Q: The target is a 2Fe-2S iron-sulfur cluster binding domain-containing protein from a Saprospiraceae bacterium.

Its sequence: MIQINIHSDSDVKSLEIPNDIGINLMELLKAEAYETIEGTCGGMALCATCHVKVTDSIPSLSEPSNDELDMLETLPFIYYESRLACQIKLNEDIQQLNIEIIKN

The starting minibinder: NLPPNVPPDSIRGRRMRLAQLGEAMDRIKAMLAGGERSATPAAVAAELRRRFPGDPDALRDIVPRLAAVLSPARLEEVRRLL

Predicted starting complex, target first:
């Protein structure tokens, strides 16, 4: 099971999900009805609506690839901890993930 | 304005640079939210020069991002003042 804490505006939602269902974080956020995640990401260049800030994780996530950074560069507001949720696979390696949804 | 031991084309260097530009954008957004003359093109240009002294690449890179918070006319004025 993966523990995920999702901050959006002033709200916090805590979830515990199976680590073997093969989804990424963007897919989880859409299933949890976060409306700022619009789901028009037909390709990685259209994932601007899946921008999150990873404030904590156990274990530490891999660094973003250059391809992910290329996409992040298109955003006007970005942080050191910024990631595209579609690039974060929810797999057996992750125990805990704390994120903040970034509305652009 | 990266630390001298961080190559700008490394993953860490790219992340740090993007974060610096993002911090500047957060400051500009805060100035706009202030509701006073703090959001004039001159005030925006002055704040950007204060944050990136001697860094013409940062000033060039921030301009396209300003479109997210400034009208085209105000953006052009900021660009002219930089």
């Amino acid at each position: 099971m993966i523990q995920i804490n999702i901050h959006s505006d002033s709200d916090v939602k805590s979830l515990e999900i199976p680590n073997d269902i093969g989804i990424n974080l963007m897919e989880l956020l859409k299933a949890e009805a976060y409306e700022t995640i619009e789901g028009t990401c037909g390709g990685m260049a259209l994932c601007a609506t899946c921008h999150v800030k990873v404030t904590d994780s156990i274990p530490s996530l891999s660094e973003p690839s250059n391809d992910e950074l290329d996409m992040l560069e298109t955003l006007p507001f970005i942080y050191y901890e910024s990631r595209l949720a579609c690039q974060i696979k929810l797999n057996e390696d992750i125990q805990q993930l704390n994120i903040e949804i970034i509305k652009n | 304005n990266l630390p001298p031991n961080v190559p700008p084309d490394s993953i860490r260097g790219r992340r740090m640079r993007l974060a610096q530009l993002g911090e500047a954008m957060d400051r500009i957004k805060a100035m706009l939210a202030g509701g006073e003359r703090s959001a004039t093109p001159a005030a925006v240009a002055a704040e950007l020069r204060r944050r990136f002294p001697g860094d013409p690449d940062a000033l060039r890179d921030i301009v396209p991002r300003l479109a997210a918070v400034l009208s085209p006319a105000r953006l052009e004025e900021v660009r002219r003042l930089l």

A: All structures and outcomes here are computed predictions, not experimental measurements.

Q: With the starting design as the template, our running best, does changing R to S at position 15 and K to R at position 29 improve binding?

A: No, predicted binding declines sharply. In the binder's first helix, R15 lies against target P64, L69 and Y80 and hydrogen-bonds to the Y80 backbone, while binder K29 rests on target F77. The mutant cannot be placed reliably. Serine is probably too short to replace arginine, though either mutation could be responsible.

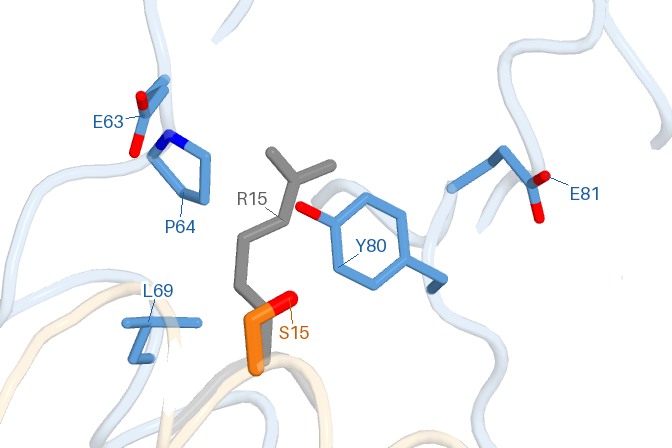
R to S at position 15, overlaid on the template's pose near target P64, L69 and Y80, with the old side chain gray, the new orange and target residues blue. Here and below, any dashes link polar atoms that lie close in one sampled model; the text follows the consensus of the predictions, so the two can differ.

Q: If the binder carried I to R at position 11 and G to S at position 22, would binding get stronger?

A: No, it is predicted to weaken greatly. Binder I11 nestles against target E63, N66 and L69, and binder G22 grazes target I78. No dependable complex emerges. Arginine may fit poorly where a compact hydrophobic group sits, or serine may crowd the target.

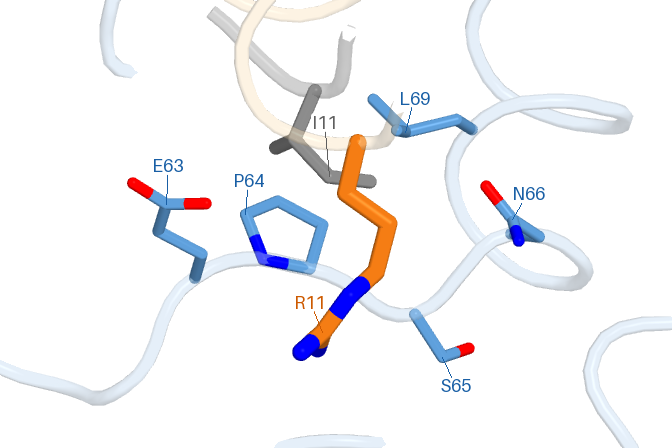
I to R at position 11, near target E63, N66 and L69.

Q: Would ordering R to L at position 65 and A to H at position 68 give me a better binder?

A: No, a worse one is predicted. In the binder's third helix, R65 hydrogen-bonds to the target's E73 backbone and leans on its P76; leucine only skims that stretch. Binder H68 keeps alanine's contact with target P76 and bonds to the target's T74 backbone, and binder R15 gains a salt bridge to target E63. These gains apparently cannot replace R65.

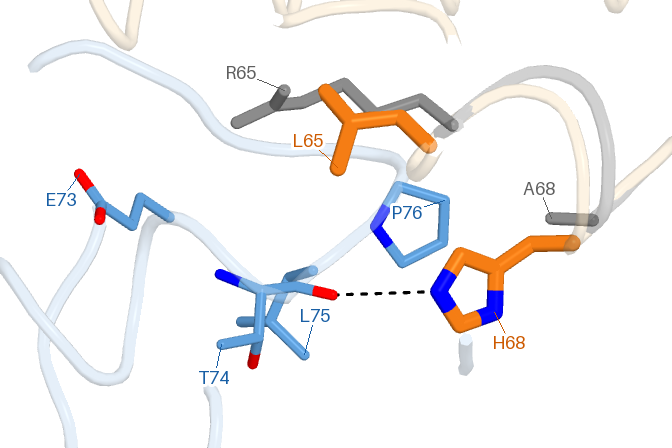
R to L at position 65 and A to H at position 68, beside target E73 through P76.

Q: Compared with the template, does I to Q at position 11 with R to Y at position 12 improve binding?

A: No, modelled binding falls steeply, leaving no clear docking arrangement. Binder R12 only brushes target E63 and Y80, so losing isoleucine's hydrophobic contact with target L69 is a plausible cause, although the new tyrosine could also interfere.

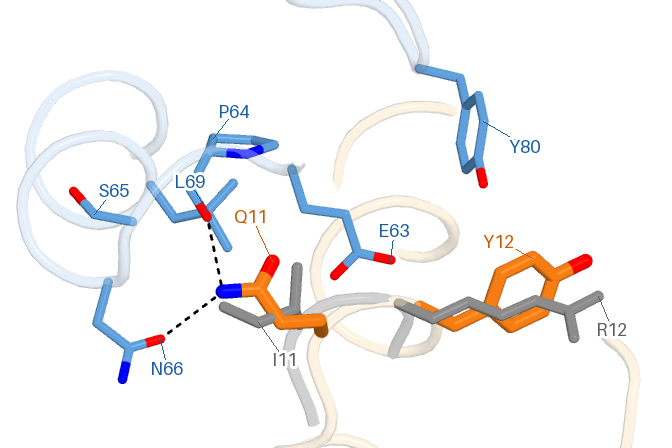
I to Q at position 11 and R to Y at position 12, near target E63, N66, L69 and Y80.

Q: With K to E at position 29 and R to Q at position 65, would binding get stronger?

A: No, it is expected to be far weaker, and the binder's placement becomes uncertain. The original side chains meet target F77 and P76, respectively. Besides disturbing those contacts, the mutations make the binder more negative, which may suit this acidic target surface poorly.

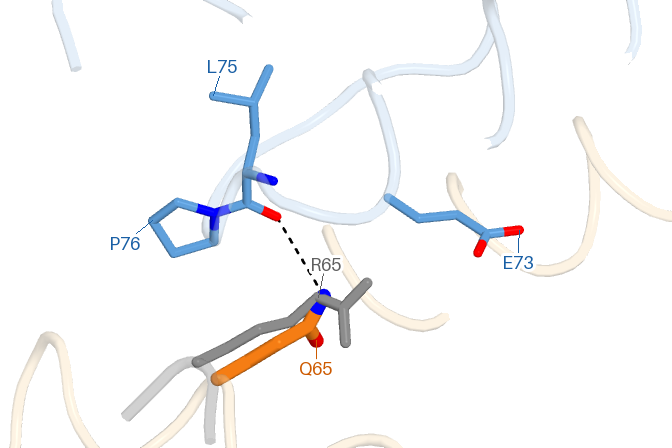
R to Q at position 65, near target E73, L75 and P76.

Q: Would R to L at position 15 and G to S at position 22 give me a better binder?

A: No, a much worse one is predicted, without a trustworthy bound structure. Leucine offers hydrophobic surface, but its side chain cannot make arginine's hydrogen bond to the target's Y80 backbone. The serine remains a suspect too.

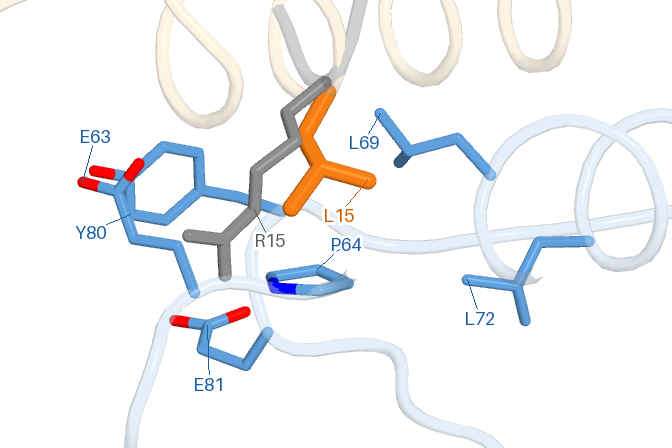
R to L at position 15, near target P64, L69 and Y80.

Q: Does the mutant with A to F at position 19 and V to L at position 69 bind better than the template?

A: No, computed binding declines. Binder position 19 still meets target Y80, and binder position 69 still meets target F77, so the added bulk finds no new partners. Binder M16 also loses contact with target Y80, perhaps displaced by the phenylalanine.

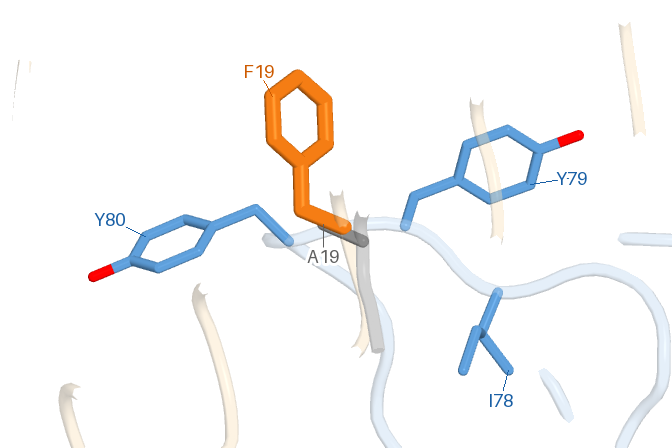
A to F at position 19, beside target I78, Y79 and Y80.

Q: If the binder carried R to Q at position 65 and A to V at position 68, would it bind more strongly?

A: No, predicted binding weakens drastically, with no settled pose. Both original residues sit against target P76. Glutamine may fall short of the target's E73 backbone, while branched valine may crowd the proline.

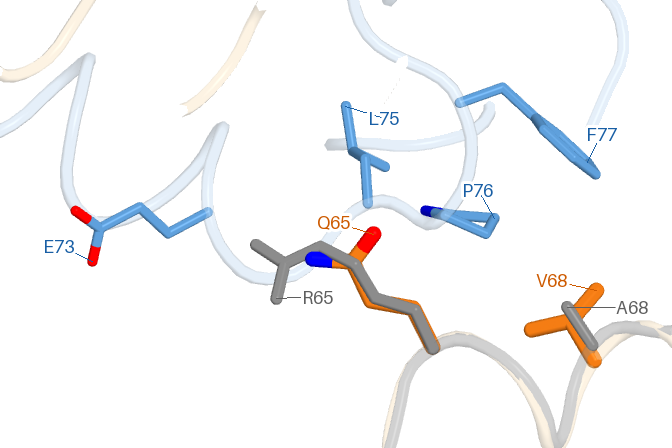
R to Q at position 65 and A to V at position 68, near target E73, P76 and F77.

Q: Would ordering R to F at position 15 and G to N at position 22 get me a better binder?

A: No, a far worse one is expected, and its contacts cannot be assigned reliably. An aromatic ring cannot reproduce arginine's bond to the target's Y80 backbone, and asparagine may need more room than glycine's site beside target I78 allows.

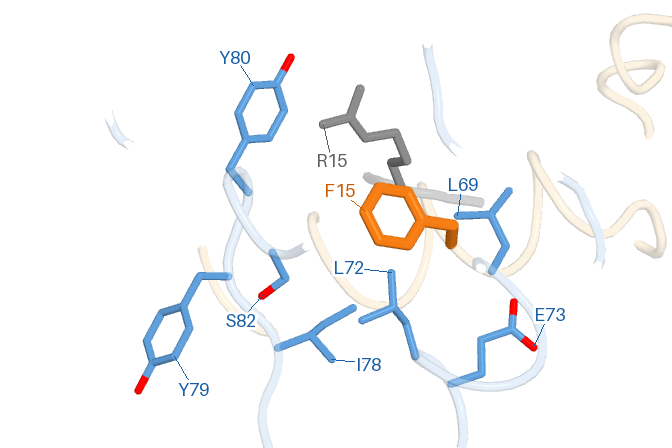
R to F at position 15, near target L69, I78 and Y80.

Q: Against the template, does R to H at position 14 with A to R at position 68 improve binding?

A: No, predicted binding drops heavily, and no convincing complex forms. Binder R14 makes salt bridges to D70 and E73 on the target's helix, hydrogen-bonds to its N66 and lies against its L69. Shorter, mostly neutral histidine probably cannot sustain that network. The new arginine may also be too large beside target P76.

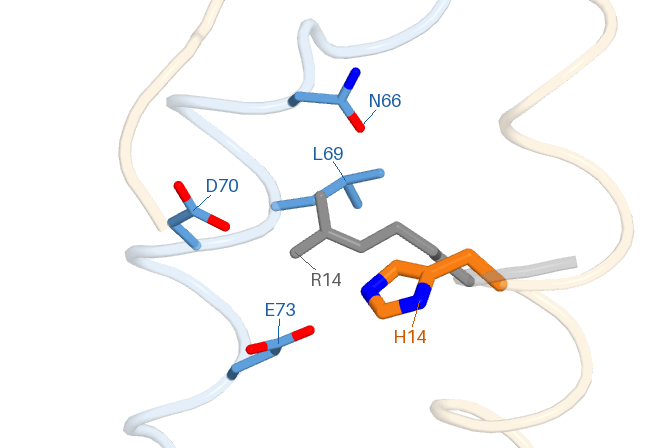
R to H at position 14, overlaid on the template's pose near target N66, L69, D70 and E73.

Q: With R to E at position 12 and A to G at position 19, would binding get stronger?

A: Yes, it is predicted to strengthen, and this mutant becomes the template. Where arginine made only glancing contact, binder E12 rests against target Y80 and hydrogen-bonds to it, despite the like charge of target E63 nearby. Binder G19 trades alanine's contact with target Y80 for a light touch on that ring and target Y79. The new bond plausibly helps, but neither mutation is tried alone.

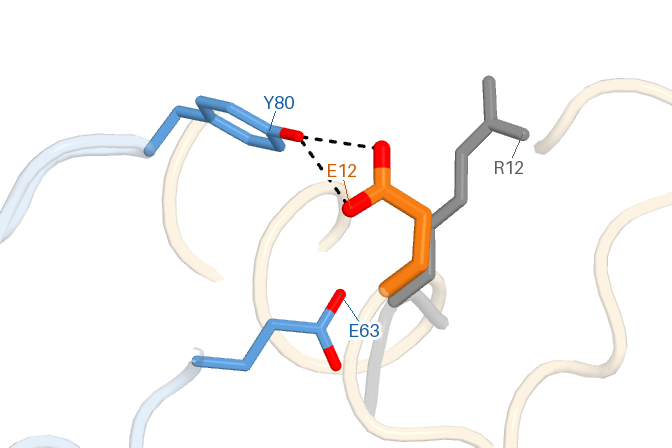
R to E at position 12, beside target E63 and Y80.

Q: Would E to H at position 12 and R to N at position 15 give me a better binder than I have now?

A: No, the prediction is a much worse binder with no reliable placement. Both replaced residues hydrogen-bond to target Y80, the arginine to its backbone. Histidine and asparagine probably lack the reach or geometry to preserve that hold.

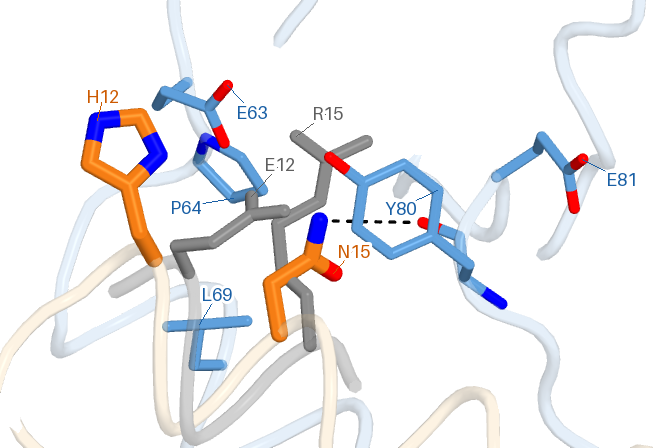
E to H at position 12 and R to N at position 15, near target E63, P64 and Y80.

Q: Does M to Y at position 25 with D to E at position 26 improve on the template's binding?

A: No, modelled binding declines. Binder Y25 still meets target F77, and binder E26 keeps the hydrogen bond to target Y79. Elsewhere, binder A68 gains contact with target F77, but binder I11, M16 and K29 lose target P64, Y80 and F77, respectively. The larger side chains may shift how the first helix sits.

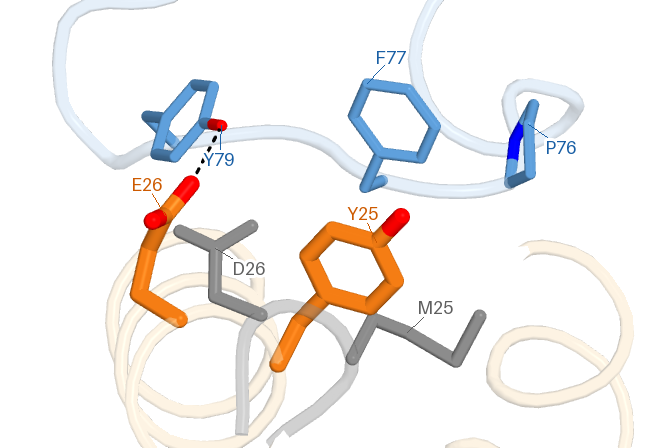
M to Y at position 25 and D to E at position 26, near target P76, F77 and Y79.

Q: If the binder carried M to I at position 16 and L to A at position 18, would binding strengthen?

A: Yes, computed binding gets stronger, and both mutations enter the template. Binder I16 contacts target Y80 as methionine did. Binder position 18 switches from target E73 and I78 to target I78 and Y79. Alanine may let this target loop settle closer, though its contribution is not isolated.

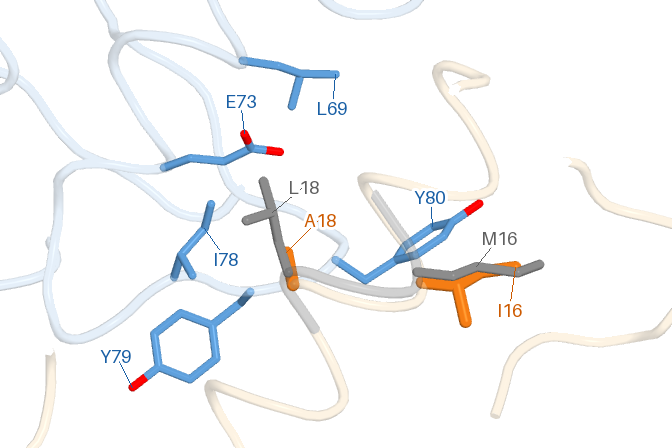
M to I at position 16 and L to A at position 18, near target E73, I78, Y79 and Y80.

Q: Would ordering R to L at position 15 and M to A at position 25 give me a better binder?

A: No, a far worse one is predicted, with its pose unresolved. Leucine again cannot supply the bond to the target's Y80 backbone, and alanine probably cannot reach target F77 as methionine does.

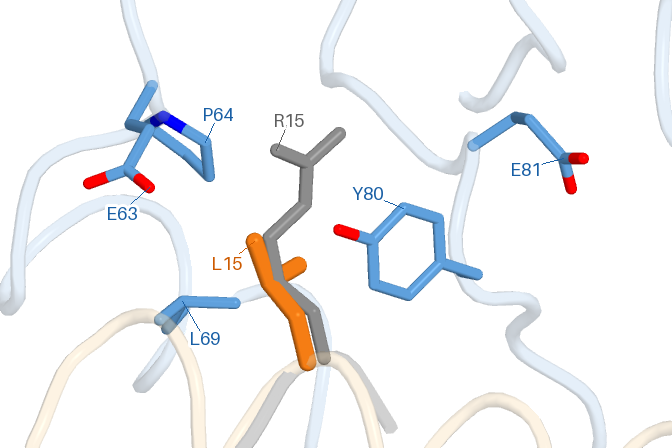
R to L at position 15, beside target P64, L69 and Y80.

Q: Relative to the template, does E to T at position 12 with R to Q at position 15 improve binding?

A: No, predicted binding declines greatly. Binder T12 makes no lasting contact, while binder Q15 still lies against target P64 and Y80 but lacks the backbone bond. Neither now hydrogen-bonds to target Y80, suggesting that contact alone is insufficient here.

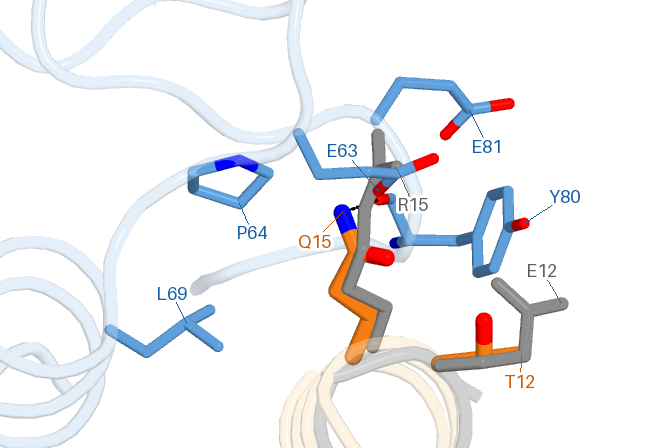
E to T at position 12 and R to Q at position 15, near target E63, P64 and Y80.

Q: With A to R at position 18 and R to G at position 37, would binding get stronger?

A: No, it is expected to weaken severely. Binder R18 gives up target Y79 but keeps I78, reaches L69 and forms a salt bridge with E73. Position 37, in a binder loop, has no stable target contact either way. The contacts do not readily explain so large a loss.

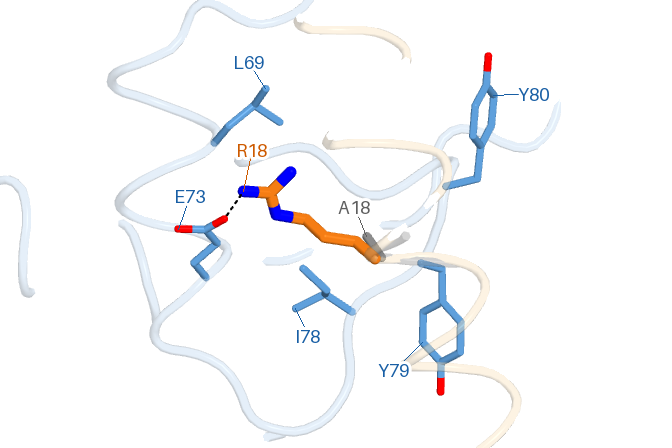
A to R at position 18, near target L69, E73, I78 and Y79.

Q: Would G to A at position 19 and V to W at position 69 give me a better binder?

A: No, a much worse one is predicted. Binder A19 regains firm contact with target Y80, and binder I11 picks up target S65. However, binder positions 69 and 29 both lose target F77, and binder A68 loses target P76. Tryptophan may be too bulky for this end of the interface.

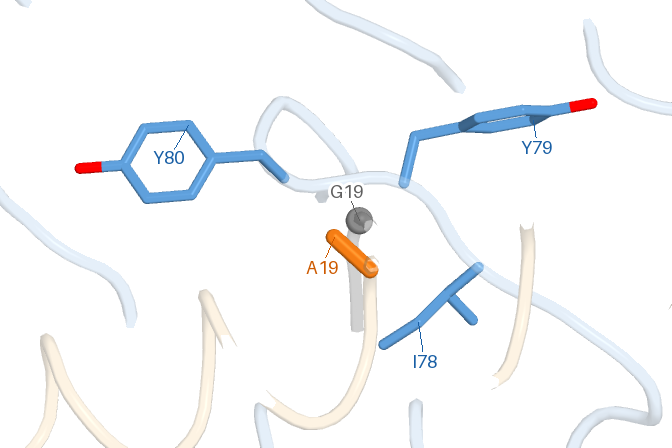
G to A at position 19, beside target I78, Y79 and Y80.

Q: Compared with the template, does I to M at position 16 with L to Y at position 21 improve binding?

A: Yes, predicted binding improves, and both mutations are kept. Binder position 16 returns to methionine and stays against target Y80. Binder Y21 just reaches target I78, whereas leucine had no persistent contact. These small differences leave the gain largely unexplained.

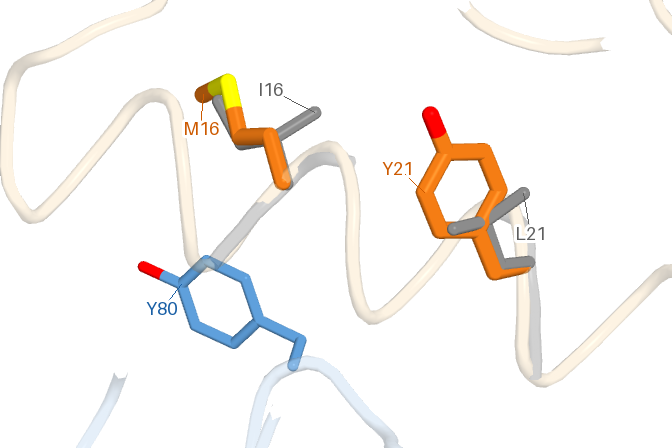
I to M at position 16 and L to Y at position 21, with target Y80.

Q: Which design is best overall?

A: That latest template, predicted to bind far better than the start, with a confidently modelled interface. It carries R to E at position 12, L to A at position 18, A to G at position 19 and L to Y at position 21.

Its sequence: NLPPNVPPDSIEGRRMRAGQYGEAMDRIKAMLAGGERSATPAAVAAELRRRFPGDPDALRDIVPRLAAVLSPARLEEVRRLL

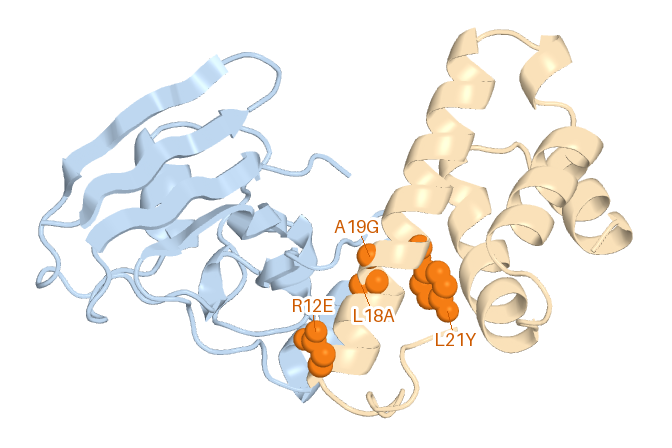
The final complex, with the target pale blue, the binder pale orange and side chains that differ from the start as orange spheres.

Q: What does this target want from a binder?

A: The predictions favor a close fit around the target's loop from P76 to Y80. Binder E12 and R15 hydrogen-bond to target Y80, with hydrophobic binder M16 alongside. Small binder residues A18, G19 and G22 seem to leave room for the loop, and G22 makes a backbone-to-backbone hydrogen bond with target I78, which binder Y21 also grazes. Binder D26 hydrogen-bonds to target Y79, while binder M25, K29 and V69 offer nonpolar surface to target F77.

At the target's acidic helix, they favor hydrophobic binder I11 against target L69, and binder R14 bridging target D70 and E73. Binder R65 bonds to the backbone of target E73 and L75, and joins small binder A68 against target P76.

Because the mutations come in pairs, individual preferences are inferences. Still, the predictions argue against replacing binder I11, R14, R15, G22 or R65, and against adding bulk at binder positions 18, 19, 25, 26, 68 or 69.